# Side-chain choices in a minibinder for a FabA-like domain protein

The target is a FabA-like domain protein from *Capnocytophaga*.

Target sequence: MHPSILKYLPHRPPMQMLDTITLINDTSIVTCFQIKEDCIFLCEGYFTESGLIENMAQTCSAIVGQFFFDKNDEGSKKIIGYISAIKKAEIFDLPQVTQTIRTEASLLSRYDDKGYSICAMDCAAYYQQHLLATAQMNLFIKEND

Starting binder sequence: NRLRLDNEELTEAQIDAILAIAEEAFAAAADPDGPEFREEVFPVDDDLSVEVISYRYEGDPMVLALVILPDGTTILFGTFSWDDRR

Modelled complex:
């Protein structure tokens, strides 16, 4: 059984570009996202380049999110996460409304210091067996207390 | 390829500027008398702009910043949210 995306990500509607996590461990994640008609990243029936990058970024963020959103923590914590670098990103095709994207990501390396992490990530997004996009990116994640 | 990005990395100055813009947008989104949804583009420097999307969902403020590269390509920079789920 895989946990809800709400446990690992701060995003809320309409900016959630993930529906479910189908696999997650310390270094890998697989997610699914069905592109619905009310998606904010639609243009003429197609999920946009920005939407795909956001889907991949949220997938990557969830790997690291499992380490910051411990269920026992309460209080007013602000999590700041951003893409500090895109080493390489390629988008080959855009999926259409109603289609479901499967996105796979792996943690290549992680550096932790006081209150922040820098994570190098590798990911790919698919529709069925068709490769839509690949990316290598660095995520900077900081917890403000 | 519909999009190719290679070695796009933000400088510390660019990150600091974007975070400052996002913090102001977050404060504005937290104001219950302010607009429930706002989208605005800000210059960061001569090379970059940032589109800031701010809104409230069930009373909780949210902010996203999308970096706009010189060729008009947009990429997500980051998200702000309060992790206050009591």
């Amino acid at each position: 059984m895989h946990p809800s995306i709400l446990k690992y990500l701060p995003h809320r509607p309409p900016m959630q570009m993930l529906d479910t996590i189908t696999l997650i461990n310390d270094t890998s994640i697989v997610t699914c996202f069905q592109i619905k008609e009310d998606c904010i990243f639609l243009c003429e029936g197609y999920f946009t380049e920005s939407g795909l990058i956001e889907n991949m970024a949220q997938t990557c963020s969830a790997i690291v999110g499992q380490f910051f959103f411990d269920k026992n923590d309460e209080g007013s914590k602000k999590i700041i996460g951003y893409i500090s670098a895109i080493k390489k990103a390629e988008i080959f095709d855009l999926p259409q409304v109603t289609q479901t994207i499967r996105t796979e990501a792996s943690l290549l390396s992680r550096y932790d210091d006081k209150g922040y992490s820098i994570c190098a990530m590798d990911c790919a997004a698919y529709y069925q067996q068709h490769l839509l996009a690949t990316a290598q990116m660095n995520l900077f994640i900081k917890e403000n207390d | 390829n519909r999009l190719r990005l290679d070695n796009e990395e933000l400088t510390e100055a660019q990150i600091d500027a974007i975070l400052a813009i996002a913090e102001e947008a977050f404060a504005a989104a937290a104001d219950p008398d302010g607009p429930e949804f706002r989208e605005e583009v800000f210059p960061v420097d001569d090379d970059l702009s940032v589109e800031v999307i701010s809104y409230r969902y069930e009373g909780d403020p949210m902010v996203l910043a999308l970096v706009i590269l010189p060729d008009g390509t947009t990429i997500l920079f980051g998200t702000f949210s309060w992790d206050d789920r009591r």

Every structure and outcome here comes from prediction, and none has been measured.

## 1. p.Ile15Val

What does trimming binder Ile15, in the first helix, to valine do?

The candidate ranks about level with the start, which remains the current lead. Neither docks reliably in the model, so there are no contacts to compare.

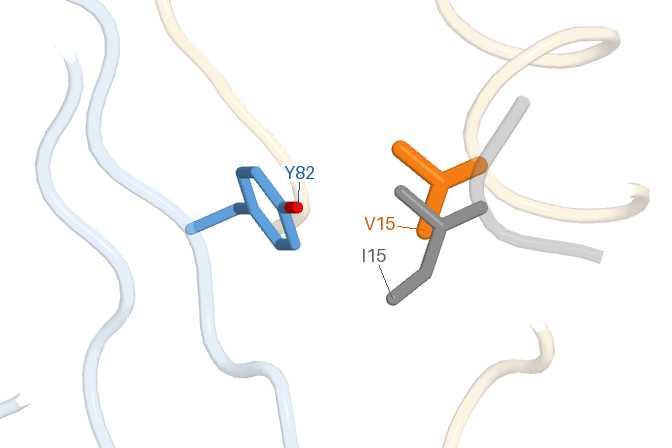
Binder p.Ile15Val with target Tyr82, showing the old side chain in gray, the new in orange and the target in blue. Only one of the repeated predictions is pictured each time, with dashes for its possible hydrogen bonds; the text counts only contacts that most of the models share.

## 2. p.Leu19Glu

How does glutamate fare in place of Leu19 in the same helix?

It ranks lower. Charge may suit this hydrophobic position poorly, but the docking is too uncertain to say.

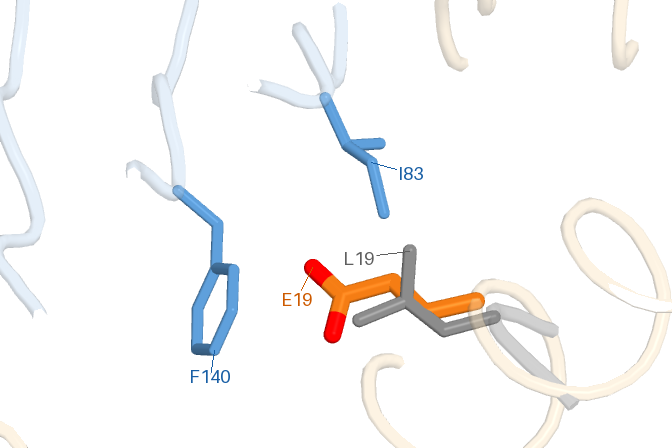
Binder p.Leu19Glu with target Ile83 and Phe140, the old binder overlaid on the new pose.

## 3. p.Arg4Ala

What if binder Arg4, in the first strand, becomes alanine?

The substitution is computed to be unfavorable. With neither design placed reliably, contacts offer no explanation.

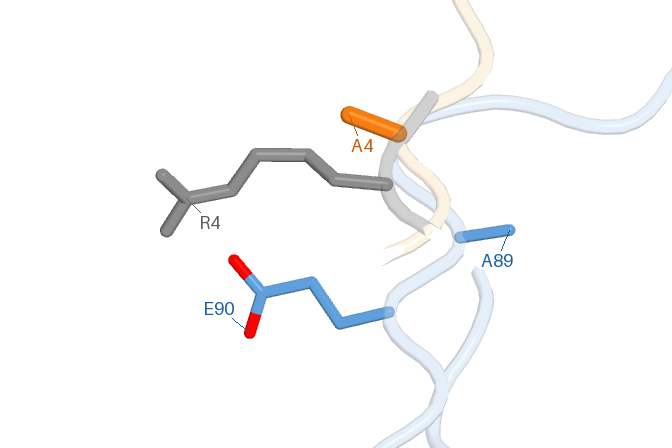
Binder p.Arg4Ala with target Ala89 and Glu90.

## 4. p.Asn7Gly

How does glycine compare with the binder's loop residue Asn7?

It underperforms in silico. Glycine may loosen the loop, though the binding mode is still unresolved.

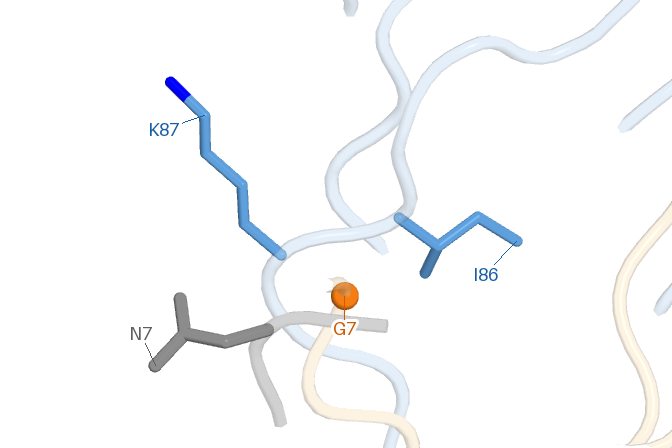
Binder p.Asn7Gly with target Ile86 and Lys87.

## 5. p.Leu76Asn

What happens when binder Leu76, in the fifth strand, becomes asparagine?

The candidate is less likely to bind, by the model. A polar amide replaces a nonpolar side chain, and no dependable complex emerges. The start remains the current lead.

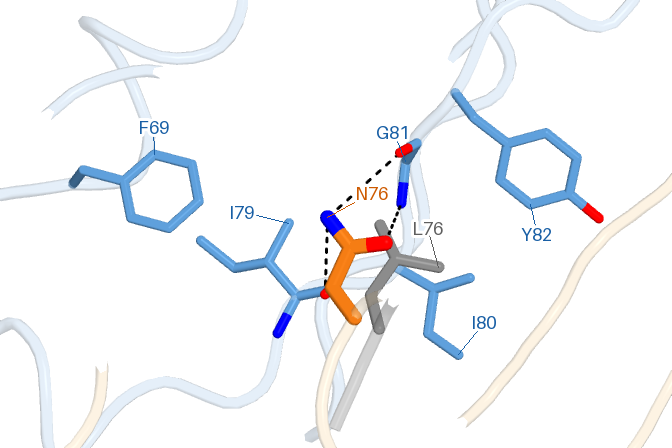
Binder p.Leu76Asn with target Phe69 and Ile79 through Tyr82, the old binder overlaid on the new pose.

## 6. p.Leu76Pro

And what does proline do at that position?

It ranks higher, and this candidate becomes the current lead. The binder now docks in a defined way, with Pro76 against target Ile53, Ala57, Ile83 and Ile86. A compact nonpolar ring plausibly fits this hydrophobic patch better than longer leucine or polar asparagine, and its backbone restraint may also help.

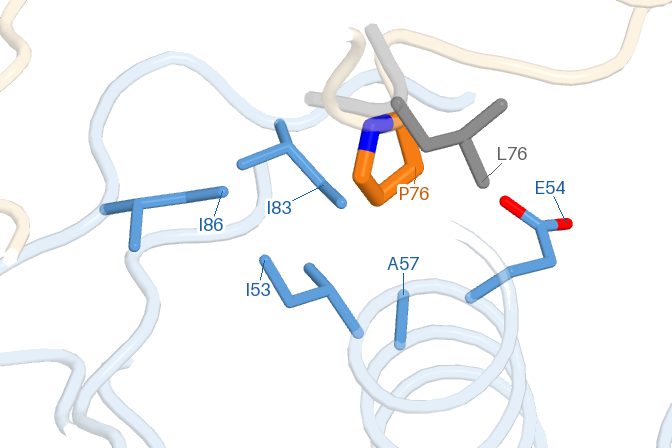
Binder p.Leu76Pro with target Ile53, Glu54, Ala57, Ile83 and Ile86.

## 7. p.Leu66Ser

What follows from replacing binder Leu66, in the fourth strand, with serine?

The ranking hardly moves, so leucine stays. Leu66 only grazes target Glu54, and serine makes no lasting contact. Elsewhere, binder Arg2 gains a salt bridge to target Glu49 while binder Leu19 and Pro76 lose some packing, shifts that may cancel.

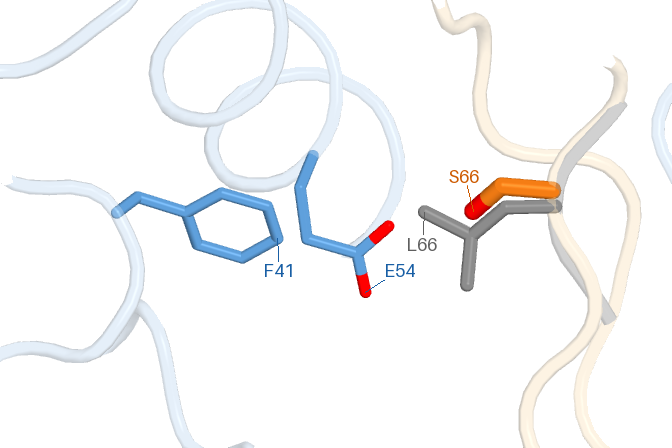
Binder p.Leu66Ser with target Phe41 and Glu54.

## 8. p.Glu8Val, p.Met62Arg and p.Arg85Tyr

How do two loop substitutions fare alongside a fourth-strand arginine?

The candidate ranks far higher, and all three are carried forward. Binder Met62 lay against target Pro10, Hiss11 and Arg12; Arg62 hydrogen-bonds to the Pro10 backbone and still touches Arg12, despite their like charges. Binder Val8 keeps glutamate's backbone hydrogen bond to target Ile86, and position 85 has no stable contact before or after. Binder Arg2 also gains the salt bridge to target Glu49. These new polar bonds may help, but no single substitution can take the credit.

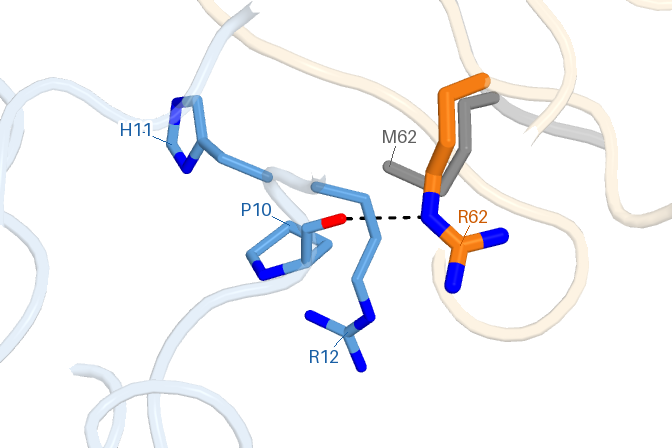
Binder p.Met62Arg with target Pro10, His11 and Arg12.

## 9. p.Leu5Glu, p.Asp6Tyr and p.Asp84Leu

What comes of changing two first-strand residues and a loop residue together?

The set is predicted to destabilize the complex. Binder Leu5 touches target Ala89 and bonds to its backbone, whereas Glu5 sits beside the like-charged target Glu90. Binder Tyr6, replacing a marginally involved aspartate, takes over the Ala89 bond, and Leu84 loses its predecessor's faint contacts. Repulsion and a slipped strand pairing are plausible causes.

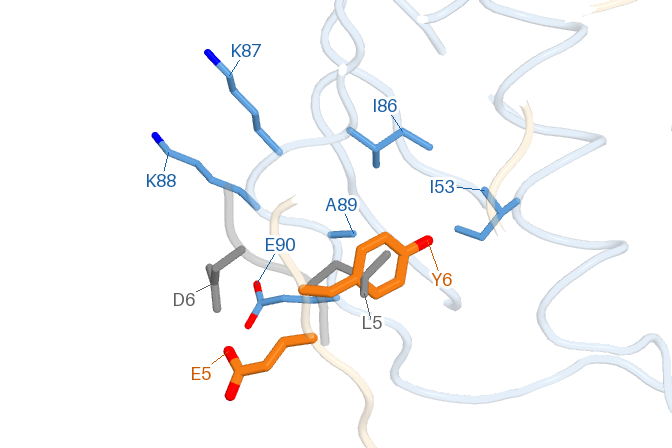
Binder p.Asp6Tyr and p.Leu5Glu with target Ile53 and Ile86 through Glu90.

## 10. p.Asp6Gln, p.Val8Leu and p.Tyr57Arg

Where does this combination stand against the current lead?

It ranks far lower, and the model can no longer place it reliably. In the current lead, binder Asp6 brushes the target, Val8 bonds to target Ile86, and Tyr57 rests on target Arg12 and Pro13. Arg57 might repel Arg12, although binder Arg62 is tolerated beside it and the three effects cannot be separated.

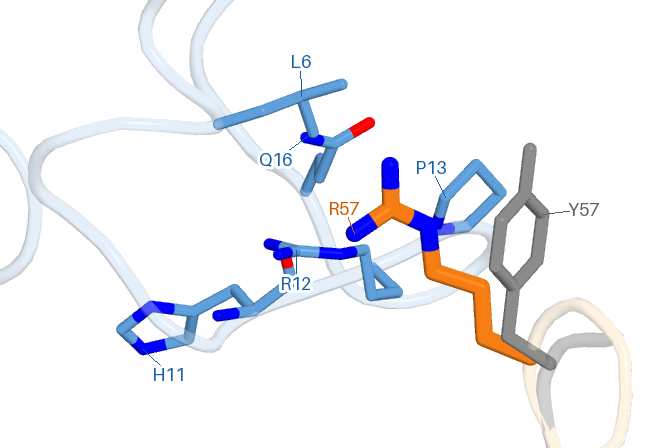
Binder p.Tyr57Arg, overlaid on the earlier design's pose, with target Leu6, His11, Arg12, Pro13 and Gln16.

## 11. p.Phe77Tyr

What does adding a hydroxyl to binder Phe77, in the fifth strand, do?

It is computed to be strongly unfavorable, and the docking becomes uncertain. Phe77 lies against target Tyr82 and shares a backbone hydrogen bond with target Ile83. The hydroxyl may lack room or a bonding partner there.

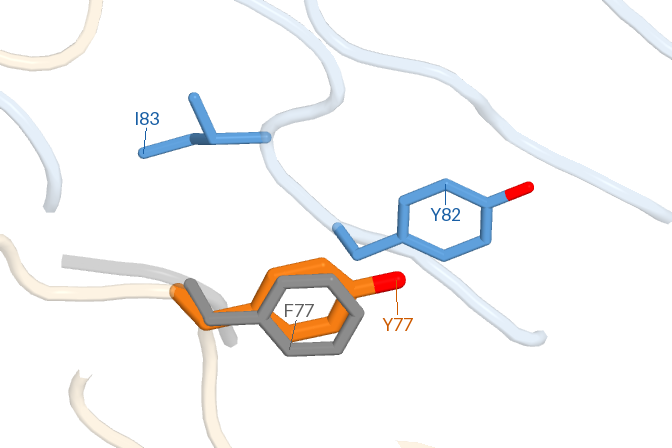
Binder p.Phe77Tyr, overlaid on the earlier design's pose, with target Tyr82 and Ile83.

## 12. p.Leu64Ser

How does serine compare with binder Leu64, in the fourth strand?

It outperforms leucine in silico and joins the current lead. Both touch target Met15. Elsewhere, binder Thr74, Pro76 and Phe80 gain contacts with target Ser50, Glu54 and Ile80, respectively, while binder Phe37 leaves target Ile40. The smaller side chain may let the fifth strand settle closer.

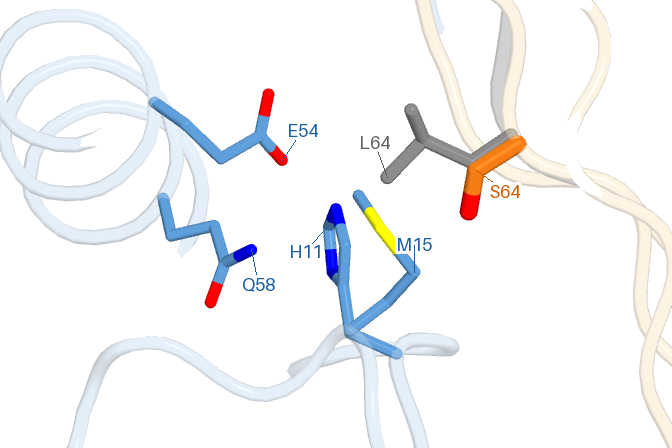
Binder p.Leu64Ser with target His11, Met15, Glu54 and Gln58.

## 13. p.Leu3Arg

What if binder Leu3, in the first strand, becomes arginine?

Predicted binding is essentially unchanged, and leucine stays. Arg3 keeps the backbone bond to target Ile91 and adds a salt bridge to target Glu49. Binder Arg2, however, switches from Glu49 to target Glu90, and binder Asn1 loses its contacts, suggesting an even trade.

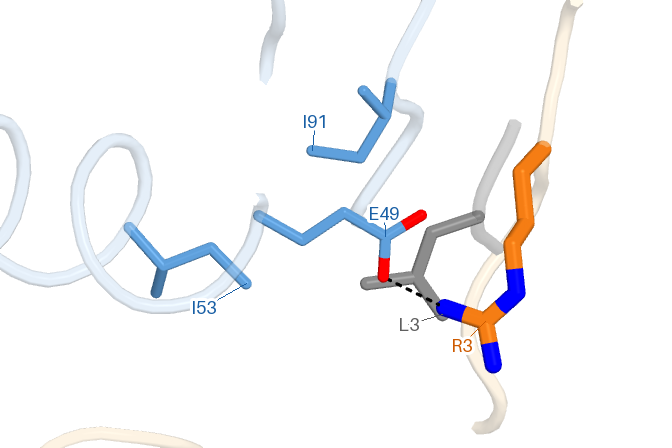
Binder p.Leu3Arg with target Glu49, Ile53 and Ile91.

## 14. p.Ile75Leu

Does side-chain branching matter at binder position 75, in the fifth strand?

The substitution is computed to be about neutral and is not kept. Both isomers rest against target Ile86, so either nonpolar shape seems adequate.

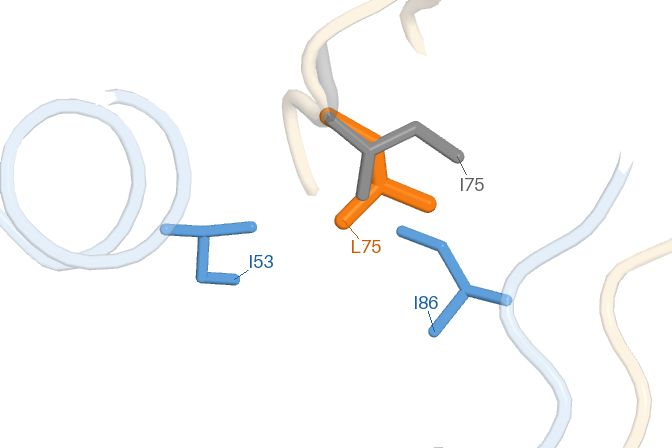
Binder p.Ile75Leu with target Ile53 and Ile86.

## 15. p.Arg2Asn, p.Leu5Tyr and p.Tyr57Phe

How do these three strand substitutions fare together?

The candidate is far less likely to bind, by the model. Binder Arg2 forms a salt bridge with target Glu49, bonds to the Ile91 backbone and lies along target Ile91 through Leu94; Asn2 retains only the Phe92 contact. Binder Tyr5 adds packing with target Ile53 and Ile86, and binder Phe57 preserves tyrosine's contacts. Losing Arg2 is therefore a plausible cause, though not an isolated one.

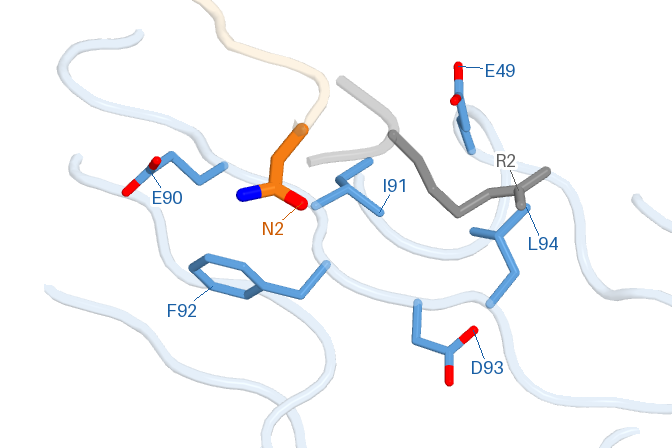
Binder p.Arg2Asn with target Glu49 and Glu90 through Leu94.

## 16. p.Asn1Phe, p.Tyr55Leu and p.Thr74Ser

What results from altering the binder's amino terminus and its third and fifth strands?

The candidate underperforms in silico. Binder Phe1 touches target Glu90 but lacks asparagine's hydrogen bond to it. Binder Tyr55 spans target Arg12 through Met15, whereas leucine reaches only Pro14. Binder Ser74 keeps the backbone bond to target Ser50 but loses threonine's packing. Any of these losses may contribute.

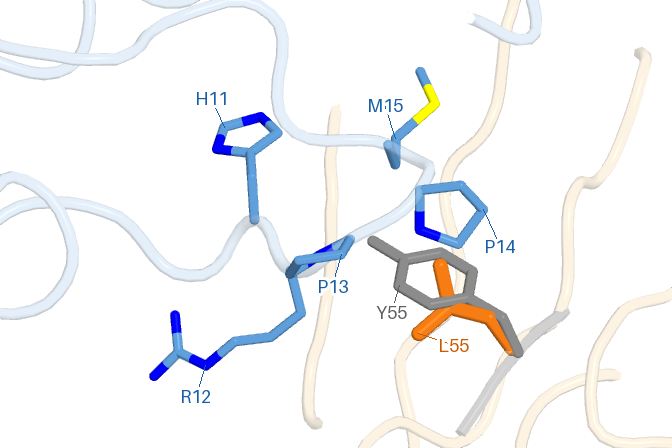
Binder p.Tyr55Leu with target His11 through Met15.

## 17. p.Val8Ile

What does isoleucine do in place of the binder's loop residue Val8?

It ranks about the same, so valine stays. Both bond to target Ile86 through the backbone, which probably makes the extra carbon unimportant.

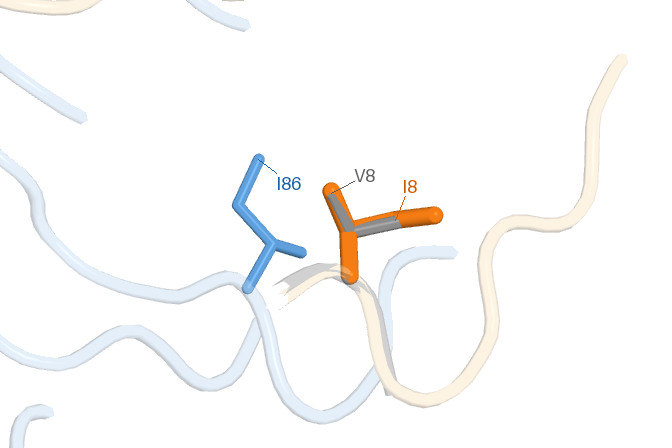
Binder p.Val8Ile with target Ile86.

## 18. p.Ile15Arg

How does arginine fare at binder position 15, in the first helix?

It is predicted to destabilize the complex greatly, leaving no reliable docking. Ile15 nestles against target Tyr82 in the current lead, and a long, charged side chain probably disrupts that packing. Nonpolar valine was neutral here, though in a design without a settled binding mode.

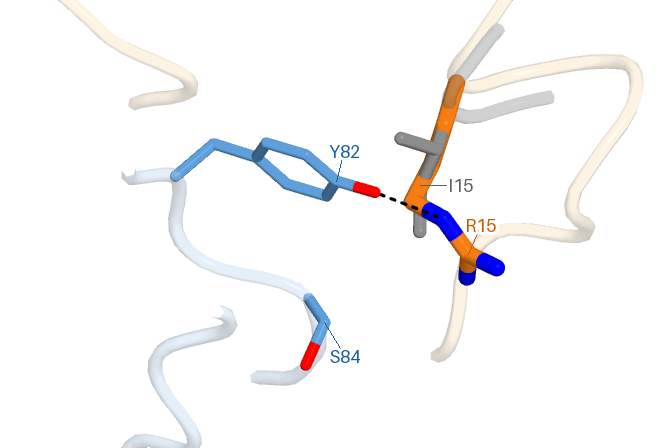
Binder p.Ile15Arg with target Tyr82 and Ser84.

## What the target wants from a binder

Candidate 12 is the best overall and ranks far higher than the start, with a confidently predicted interface. It carries p.Glu8Val, p.Met62Arg, p.Leu64Ser, p.Leu76Pro and p.Arg85Tyr.

Final binder sequence: NRLRLDNVELTEAQIDAILAIAEEAFAAAADPDGPEFREEVFPVDDDLSVEVISYRYEGDPRVSALVILPDGTTIPFGTFSWDDYR

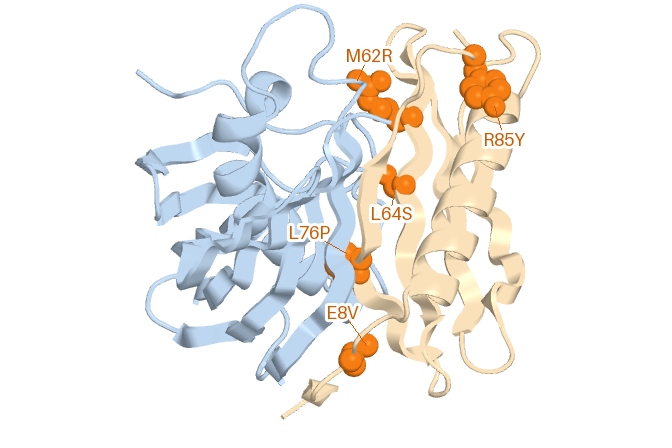
The final complex, with the target in pale blue, the binder in pale orange and side chains that differ from the start as orange spheres.

The predictions favor a binder whose first strand and following loop pair, backbone to backbone, with the target strand from Ser84 to Ile91, while binder Arg2 reaches target Glu49. They also favor a nonpolar center: binder Pro76 against target Ile53, Ala57 and Ile83, isoleucine or leucine at binder position 75 against target Ile86, and binder Ile15, Leu19 and Phe77 around target Tyr82.

Along the target loop from Pro10 to Met15, the favored binder offers aromatic Tyr55 and Tyr57, hydrogen-bonding Arg62 and small Ser64. Support for binder positions 2, 55, 57 and 62 comes only from contacts and combined substitutions.

The predictions argue against charged or hydroxyl-bearing replacements beside target Tyr82 and against asparagine at binder position 76. More tentatively, they disfavor an acid next to target Glu90, a shifted strand pairing, and shorter side chains at binder positions 2 and 55.